A helical minibinder for a lipocalin-like domain

The chemical problem at this site is to fit a compact bundle of helices against two kinds of surface: strands that mix aromatic rings with polar side chains, and a proline-bearing loop with exposed backbone groups. Burying the nonpolar parts is generally favorable, but polar groups that lose their water need new partners. The target is a lipocalin-like domain-containing protein from Flavobacteriales, and the binder has 73 residues. All structures and binding outcomes here come from computation, and none is an experimental measurement.

Target sequence: MRNNFILILLSTLLLSCGNDDSSNPNNTVNLVGQWKITQRTIDGNENPLGECEPFSTYTYIENGTYSELHYTADANTECLDNPSIEFNGTWQKNSETSYSFTNSNDETSEFLIEFNSNNSFTKTFSTLSNPNDPIIQTITEKFIRIE

Starting binder: GKSAYERLSDLFIELIEEVKNDEISVEEAADELKEFIEDNGFPPVSRQWLEMIIYEFSRDPDFDERVEEALRR

Computed backbone of the complex, before any changes:
Amino acid sequence: MRNNFILILLSTLLLSCGNDDSSNPNNTVNLVGQWKITQRTIDGNENPLGECEPFSTYTYIENGTYSELHYTADANTECLDNPSIEFNGTWQKNSETSYSFTNSNDETSEFLIEFNSNNSFTKTFSTLSNPNDPIIQTITEKFIRIE
Amino acid sequence: GKSAYERLSDLFIELIEEVKNDEISVEEAADELKEFIEDNGFPPVSRQWLEMIIYEFSRDPDFDERVEEALRR
Repeated sequence: MRNNFILILLSTLLLSCGNDDSSNPNNTVNLVGQWKITQRTIDGNENPLGECEPFSTYTYIENGTYSELHYTADANTECLDNPSIEFNGTWQKNSETSYSFTNSNDETSEFLIEFNSNNSFTKTFSTLSNPNDPIIQTITEKFIRIE
Repeated sequence: GKSAYERLSDLFIELIEEVKNDEISVEEAADELKEFIEDNGFPPVSRQWLEMIIYEFSRDPDFDERVEEALRR
């Protein structure tokens, strides 16, 4: 029996999602707004979100600041009562698909961001897996705009 | 002899334990881990994700058991 949890909780594979809507003629996409995560894949394989991850919020402000509140605690507790991790700083668009996020320690992360529509994007990056077997994996996360 | 991969695993585990014991911060641990990754030619990883996974493992009450179980493999 193997344990692995970068994602906190277990994987069941579910292919679902949503509609991409980039067919509008003058379609304009913008990261500004509030978003929630709906899907994750690891090296191309769907991986279920942790039970509390859907409560996370991702806020990008027109003035170039951002705030992300991540709920990653174990499913056995009420999610909003658990500690969260907050990332704050500034963001900028580098190109059609490249975005930079700089935290208060002046450390910058770059993400590949691809919009499916004005209301949905995917974010791609790499991370480590388990400490005992730290494979570098490519993660793709899907986000939808909060109404 | 340990490979860079094995040294990465050892460092990752050590940093998580140091954070659990309040010897270093999550941010300091992520800095060390990212520096090791870059210095040893591994593909780059998200700095933000390193903080998140170090934080998560450092708060896992079963972490020592998980490490022990994995090392027996």

Every mutation is in the binder, and each variant is built from, and compared with, the best design so far.

1. Tyr5 changes to Lys and Gln48 to Val. The predicted outcome is a decline in binding. Tyr5 originally lies against target Asp133 and Pro134, hydrogen bonding to the former, while Gln48 bonds to target Glu68 and touches Phe87. The variant cannot be placed reliably on the target, so neither mutation can be singled out. Both are discarded.

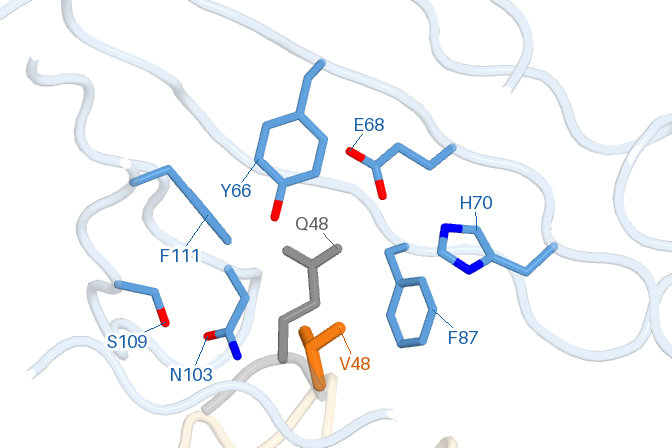
Gln48 to Val near target Glu68 and Phe87, with the old side chain gray, the new one orange and target residues blue. Throughout, dashed lines are the polar contacts of just the one model drawn; the text goes by what most predictions agree on, which may be fewer bonds.

2. For the Phe12 to Tyr variant, the computed strength of binding stays about the same. This helix 1 ring keeps target Leu128 and Pro131, reaches Pro134 and gains a hydrogen bond to the Ser129 backbone. Binder Met52 meanwhile loses target Thr72, which may offset the gain. Phe12 stays.

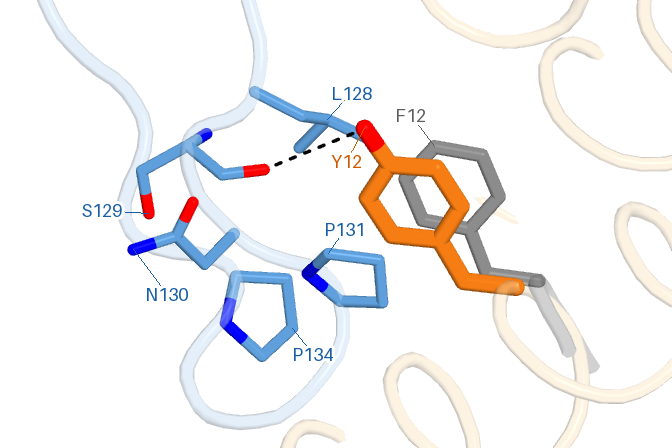
Phe12 to Tyr beside target Leu128, Ser129, Pro131 and Pro134.

3. Together, Trp49 to Pro and Phe57 to Tyr, both in helix 3, are predicted to make the binder hold far more tightly. Trp49 spans target Arg40, Phe125 and Thr127, whereas the compact proline meets Phe111 and Phe125. Tyr57 adds target Asn130 to its Pro131 contact. Binder Ser46 and Gln48 gain hydrogen bonds to target Glu110 and Ser109, suggesting that removing the indole lets the helix settle closer, though the two effects are not separated. Both mutations carry forward.

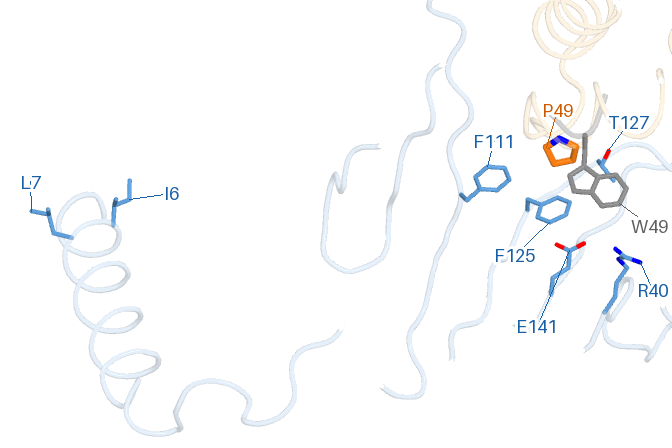
Trp49 to Pro among target Arg40, Phe111, Phe125 and Thr127.

4. Changing Ile37 to Leu has essentially no expected effect on affinity. This helix 2 position gives up its contact with target Leu128, which therefore seems dispensable, perhaps because other binder side chains also cover that leucine. Ile37 is retained.

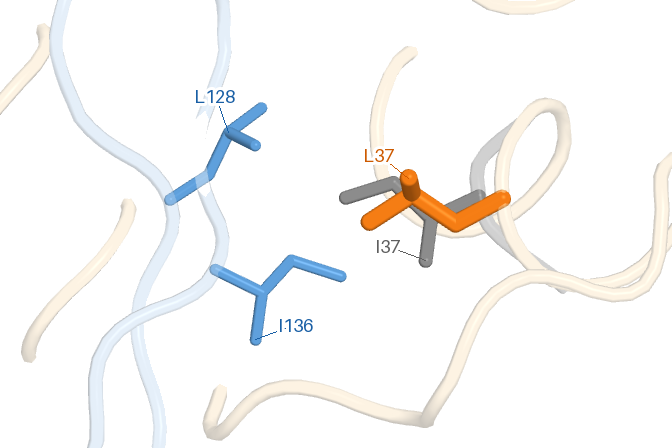
Ile37 to Leu near target Leu128 and Ile136.

5. Once Ile37 becomes Arg and Glu51 becomes Lys, the design is predicted to be a far weaker binder. Ile37 touches target Leu128, and Glu51 lies on target Phe87 near the similarly charged Glu107. Reversing that charge looks attractive, but arginine is an awkward neighbor for leucine. No dependable bound arrangement emerges to distinguish the effects, and both mutations are dropped.

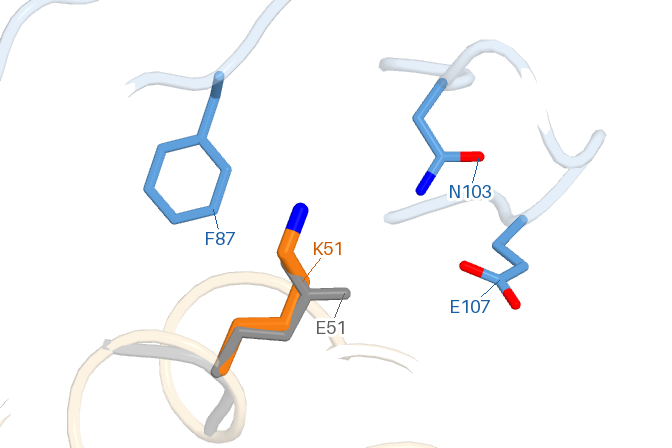
Glu51 to Lys, with the variant overlaid on the earlier pose, near target Phe87, Asn103 and Glu107.

6. With Ser9 changed to Tyr, modelled binding deteriorates. Serine hydrogen bonds to the backbone of target Pro131 and touches Pro134. Tyrosine touches both prolines but forfeits the bond, and binder Leu8 loses Pro134. A short polar side chain apparently suits this close approach of helix 1 to the loop, and Ser9 stays.

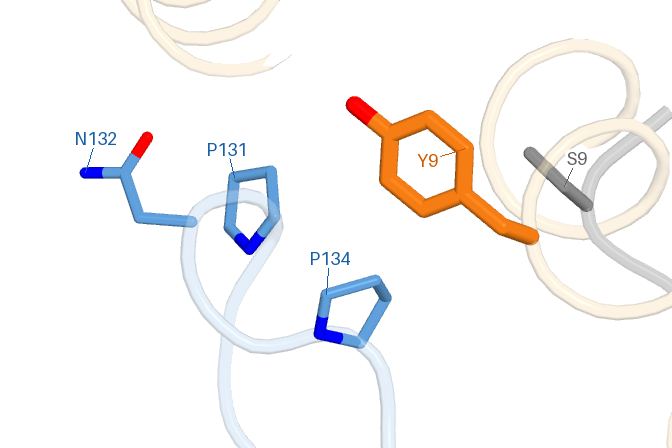
Ser9 to Tyr beside target Pro131, Asn132 and Pro134.

7. Ile13 changes to Asp, Glu56 to Asn, Tyr57 to Gln and Val67 to Leu. The predicted outcome is a steep decline. Asp13 abandons target Pro131, Gln57 keeps Pro131 but loses Asn130, and Leu67 loses a marginal contact with Asn132; Asn56 engages target Thr72 more fully. Placing a carboxylate beside the nonpolar proline ring is a plausible cost, though not an isolated one. None is kept.

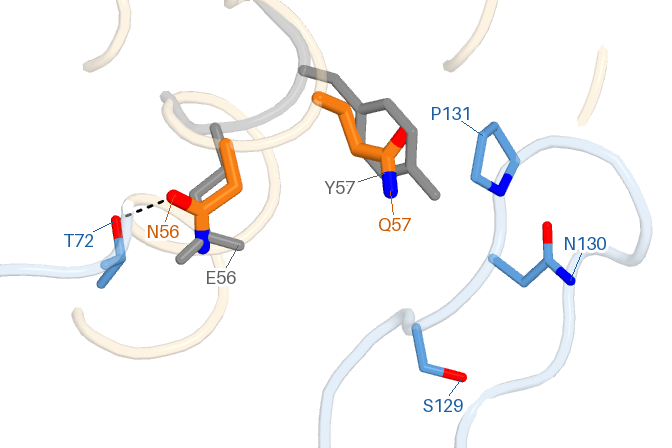
Tyr57 to Gln and Glu56 to Asn near target Thr72, Asn130 and Pro131.

8. For the Ile13 to Phe variant, the computed strength of binding grows. The new ring retains target Pro131 and extends to Asn132. Aromatic faces pair well with proline, which may outweigh the loop contacts lost by binder Phe63 and Ala70. Phe13 joins the best design so far.

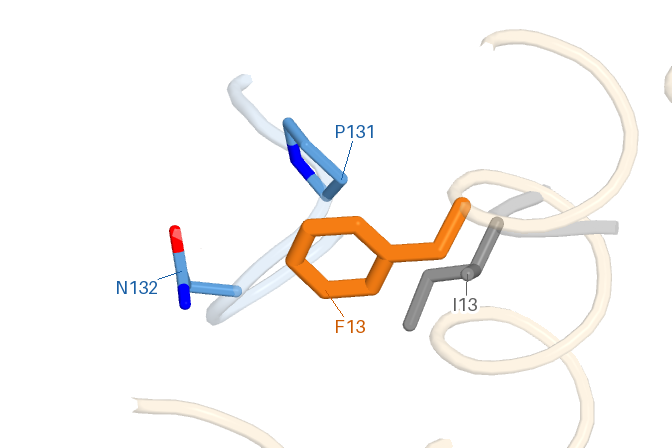
Ile13 to Phe beside target Pro131 and Asn132.

9. Leu33 to Tyr with Met52 to Gln is predicted to make the binder hold far less tightly. The binder adopts a different pose: position 33 moves from target Leu128 to Ile136, and Gln52 leaves the patch of target His70, Ile85 and Phe87 that methionine covers. Extra bulk at one anchor or polarity at the other could be responsible. Both are discarded.

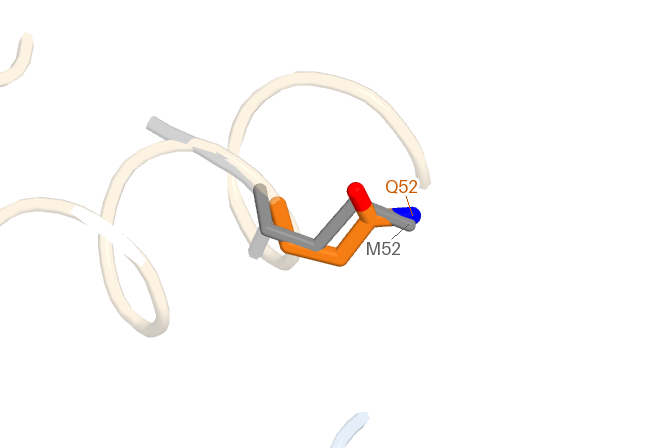
Met52 to Gln, with the old binder overlaid on the new pose and no target residue near enough to draw.

10. The expected effect of Phe12 to Tyr with Ser46 to Pro is beneficial. Tyr12 again adds target Pro134 and the Ser129 backbone bond. In the loop before helix 3, Pro46 trades hydrogen bonds with the backbone of target Glu110 and Ser126 for contact with Ser109 and Phe111. Since Tyr12 alone was neutral earlier, the gain may come from proline, from the pair or from the changed background. Both carry forward.

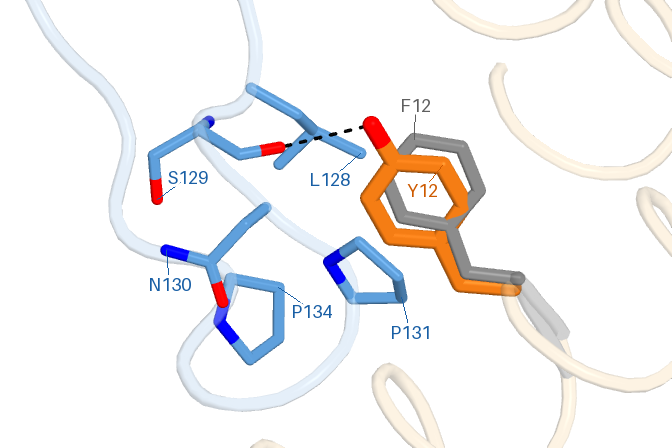
Phe12 to Tyr beside target Leu128, Ser129, Asn130, Pro131 and Pro134.

11. Once Ile16 becomes Leu and Leu33 becomes Phe, the design is predicted to be a much weaker binder. Leu16 loses target Pro131, while Phe33 still touches Leu128. Binder Leu8 also loses target Leu128 and Pro134, and Ser9 its backbone bond. Even these conservative mutations seem to disturb the seating of helix 1, and neither is kept.

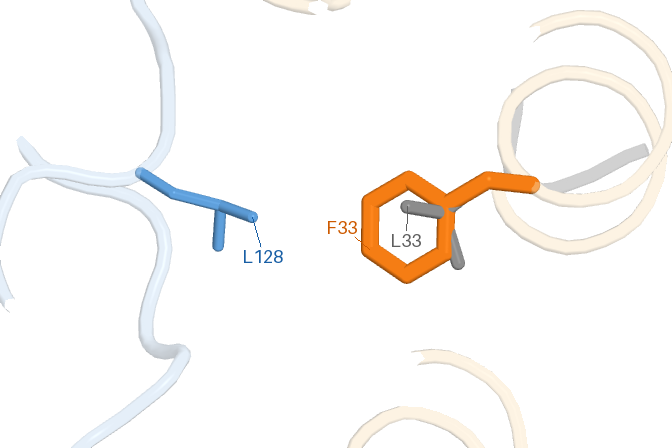
Leu33 to Phe beside target Leu128.

12. With Tyr12 changed to Lys and Ala70 to Ser, modelled binding deteriorates sharply. Lysine keeps target Leu128 and bonds to the Asn130 backbone, but gives up Pro131, Pro134 and the Ser129 bond. Position 70 only grazes target Asn132 in either form, making loss of the ring the likelier cause. Both are dropped.

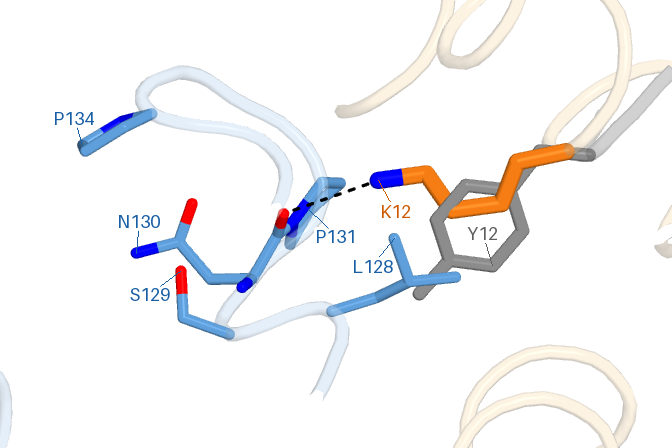
Tyr12 to Lys beside target Leu128, Asn130, Pro131 and Pro134.

13. Arg47 changes to Ser and Gln48 to Tyr. The predicted outcome is little change. Ser47 surrenders the salt bridge to target Glu107. Tyr48 exchanges a hydrogen bond with target Tyr66 for one with Glu68 and lies against Tyr66 and Phe111. Both positions keep their backbone bonds to target Ser109. Gains may balance losses, or the salt bridge may be worth little. Neither mutation is adopted.

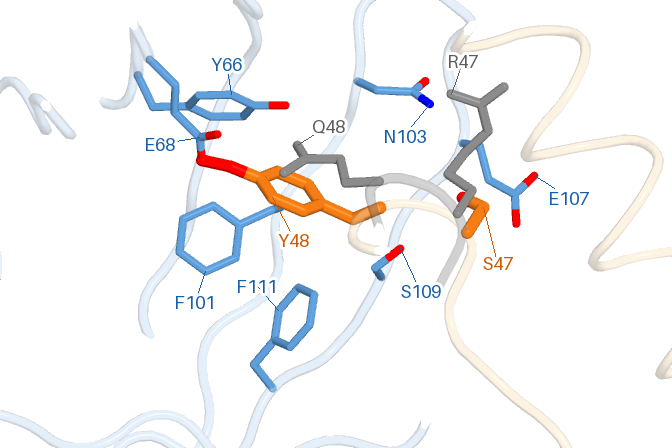
Gln48 to Tyr and Arg47 to Ser near target Tyr66, Glu68, Glu107, Ser109 and Phe111.

14. For the Pro49 to Ala variant, the computed strength of binding grows. Alanine keeps target Phe125 and cedes Phe111 to binder Gln48, while Ile53 regains target Leu128. Alanine is small and, unlike proline, has a backbone NH to offer its helix, which may improve the fit. Ala49 carries forward.

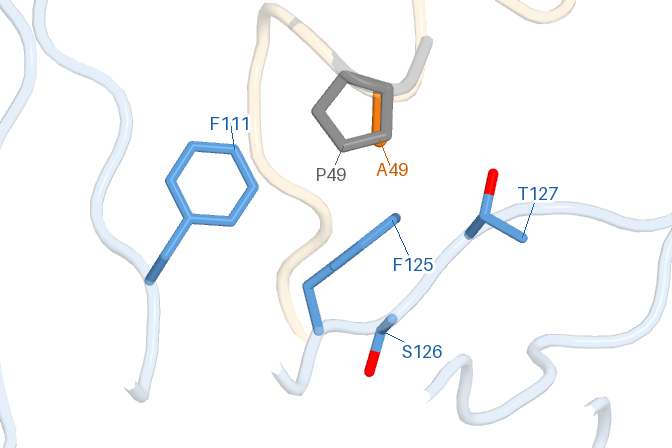
Pro49 to Ala near target Phe111, Phe125 and Thr127.

15. Pro44 to Thr is predicted to leave the binder holding much as before. Either loop residue only brushes target Ser126, so the position appears peripheral. Pro44 stays.

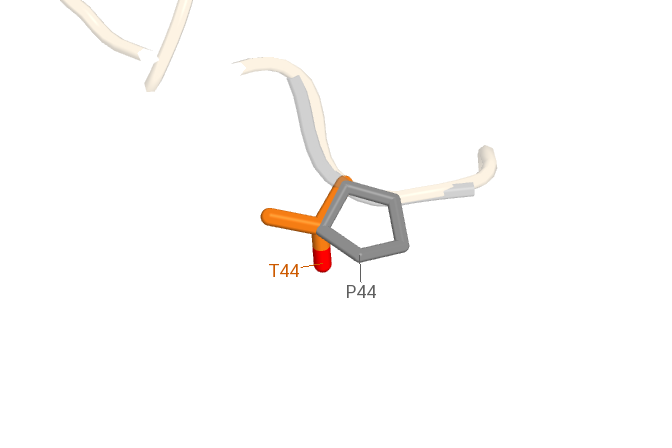
Pro44 to Thr, with no target residue near enough to draw.

16. The expected effect of Tyr5 to Glu, Val26 to Leu, Asp31 to Ser and Arg47 to Val together is beneficial. Glu5 loses the bond to target Asp133 and nearly leaves the interface, while Leu26 newly reaches target Phe87. Ser31 replaces a like-charge encounter with target Glu107 by a hydrogen bond. Val47 gives up the salt bridge but lies against target Asn103 and Glu107. Relieved repulsion and added nonpolar contact may both contribute, though no mutation is isolated. All carry forward.

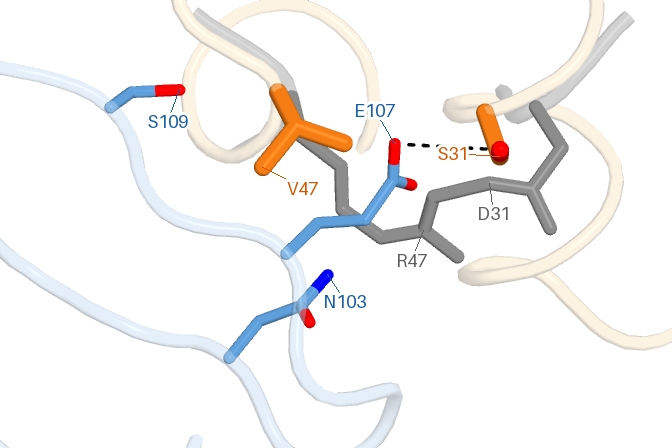
Arg47 to Val and Asp31 to Ser near target Asn103, Glu107 and Ser109.

17. Once Tyr12 reverts to Phe and Val45 becomes His, the design is predicted to be a weaker binder. Phe12 loses target Ser129, including the hydrogen bond, and Pro134. His45 adds target Leu128 to the valine's contacts with Ser126, Thr127 and Ile136. The hydroxyl may matter in this background, or histidine may fit poorly. Both are discarded.

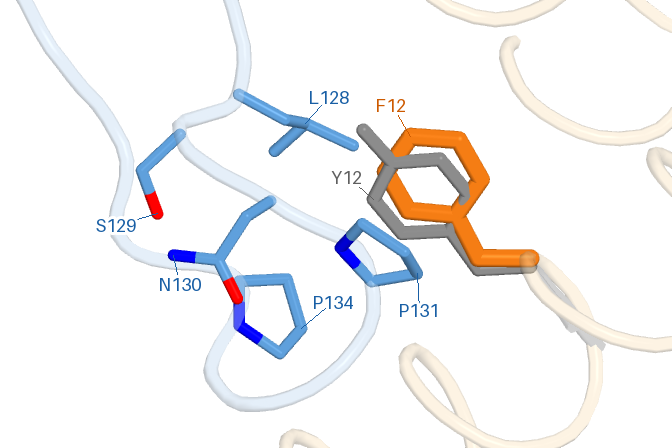
Tyr12 to Phe beside target Leu128, Ser129, Pro131 and Pro134.

18. With Tyr57 changed to Gln, modelled binding is about the same. Glutamine keeps target Pro131 and loses Asn130, so a ring seems optional here. This suggests that the decline in variant 7 owed more to its other mutations. Tyr57 is retained.

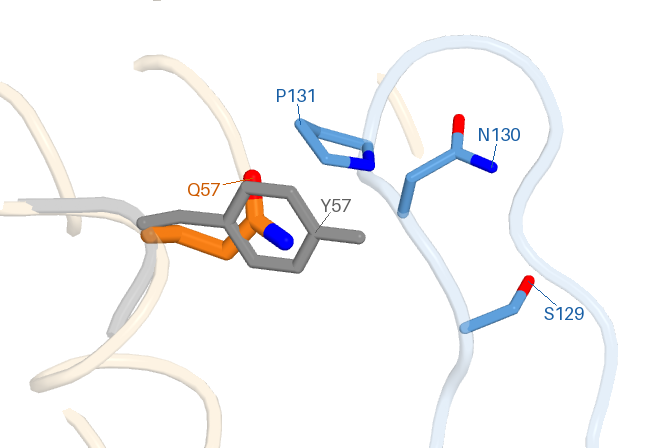
Tyr57 to Gln near target Asn130 and Pro131.

19. Tyr57 changes to Lys. The predicted outcome is a decline. Lysine keeps target Asn130 and Pro131 and even hydrogen bonds to Asn130, so its own contacts do not explain the result. Since neutral glutamine is tolerated, the cost may lie in partly burying a charge, or in the accompanying loss of the bond from binder Gln48 to target Ser109. Tyr57 stays.

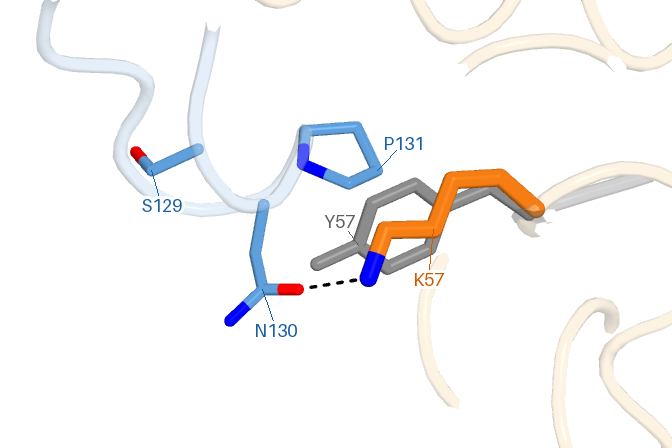
Tyr57 to Lys near target Asn130 and Pro131.

The best design overall is variant 16, with Glu5, Tyr12, Phe13, Leu26, Ser31, Pro46, Val47, Ala49 and Tyr57. Its interface is confidently modelled, and it is predicted to bind far better than the starting design.

Final binder: GKSAEERLSDLYFELIEEVKNDEISLEEAASELKEFIEDNGFPPVPVQALEMIIYEYSRDPDFDERVEEALRR

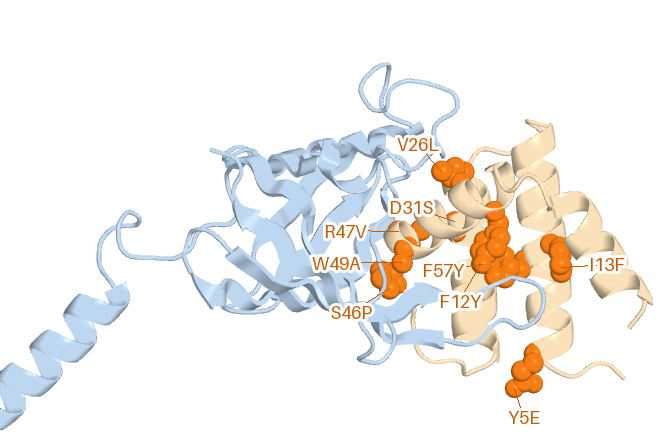
The final complex, with the target pale blue, the binder pale orange and side chains that differ from the start as orange spheres.

Along the target's stretch from Leu128 to Pro134, the predictions favor aromatic rings at binder positions 12 and 13 and a small hydrogen-bonding Ser9, supported by Leu8, Ile16 and Leu33. Binder position 57 accepts neutral tyrosine or glutamine. Against target Phe111 and Phe125, they favor compact residues, Pro46 and Ala49, with the binder backbone at position 47 bonded to target Ser109. The favored design also covers target Phe87 with nonpolar Leu26 and Met52 and meets Glu107 with neutral Ser31 and Val47, although these residues were never tested singly.

The predictions argue against tyrosine at binder position 9 and lysine at 57. Less certainly, because the mutations came in groups, they disfavor tryptophan at 49, charge at 12, 13 or 37, aromatic bulk at 33 and polarity at 52. Overall, they favor close fit around the target's prolines and phenylalanines, and an added hydrogen bond does not by itself ensure a gain.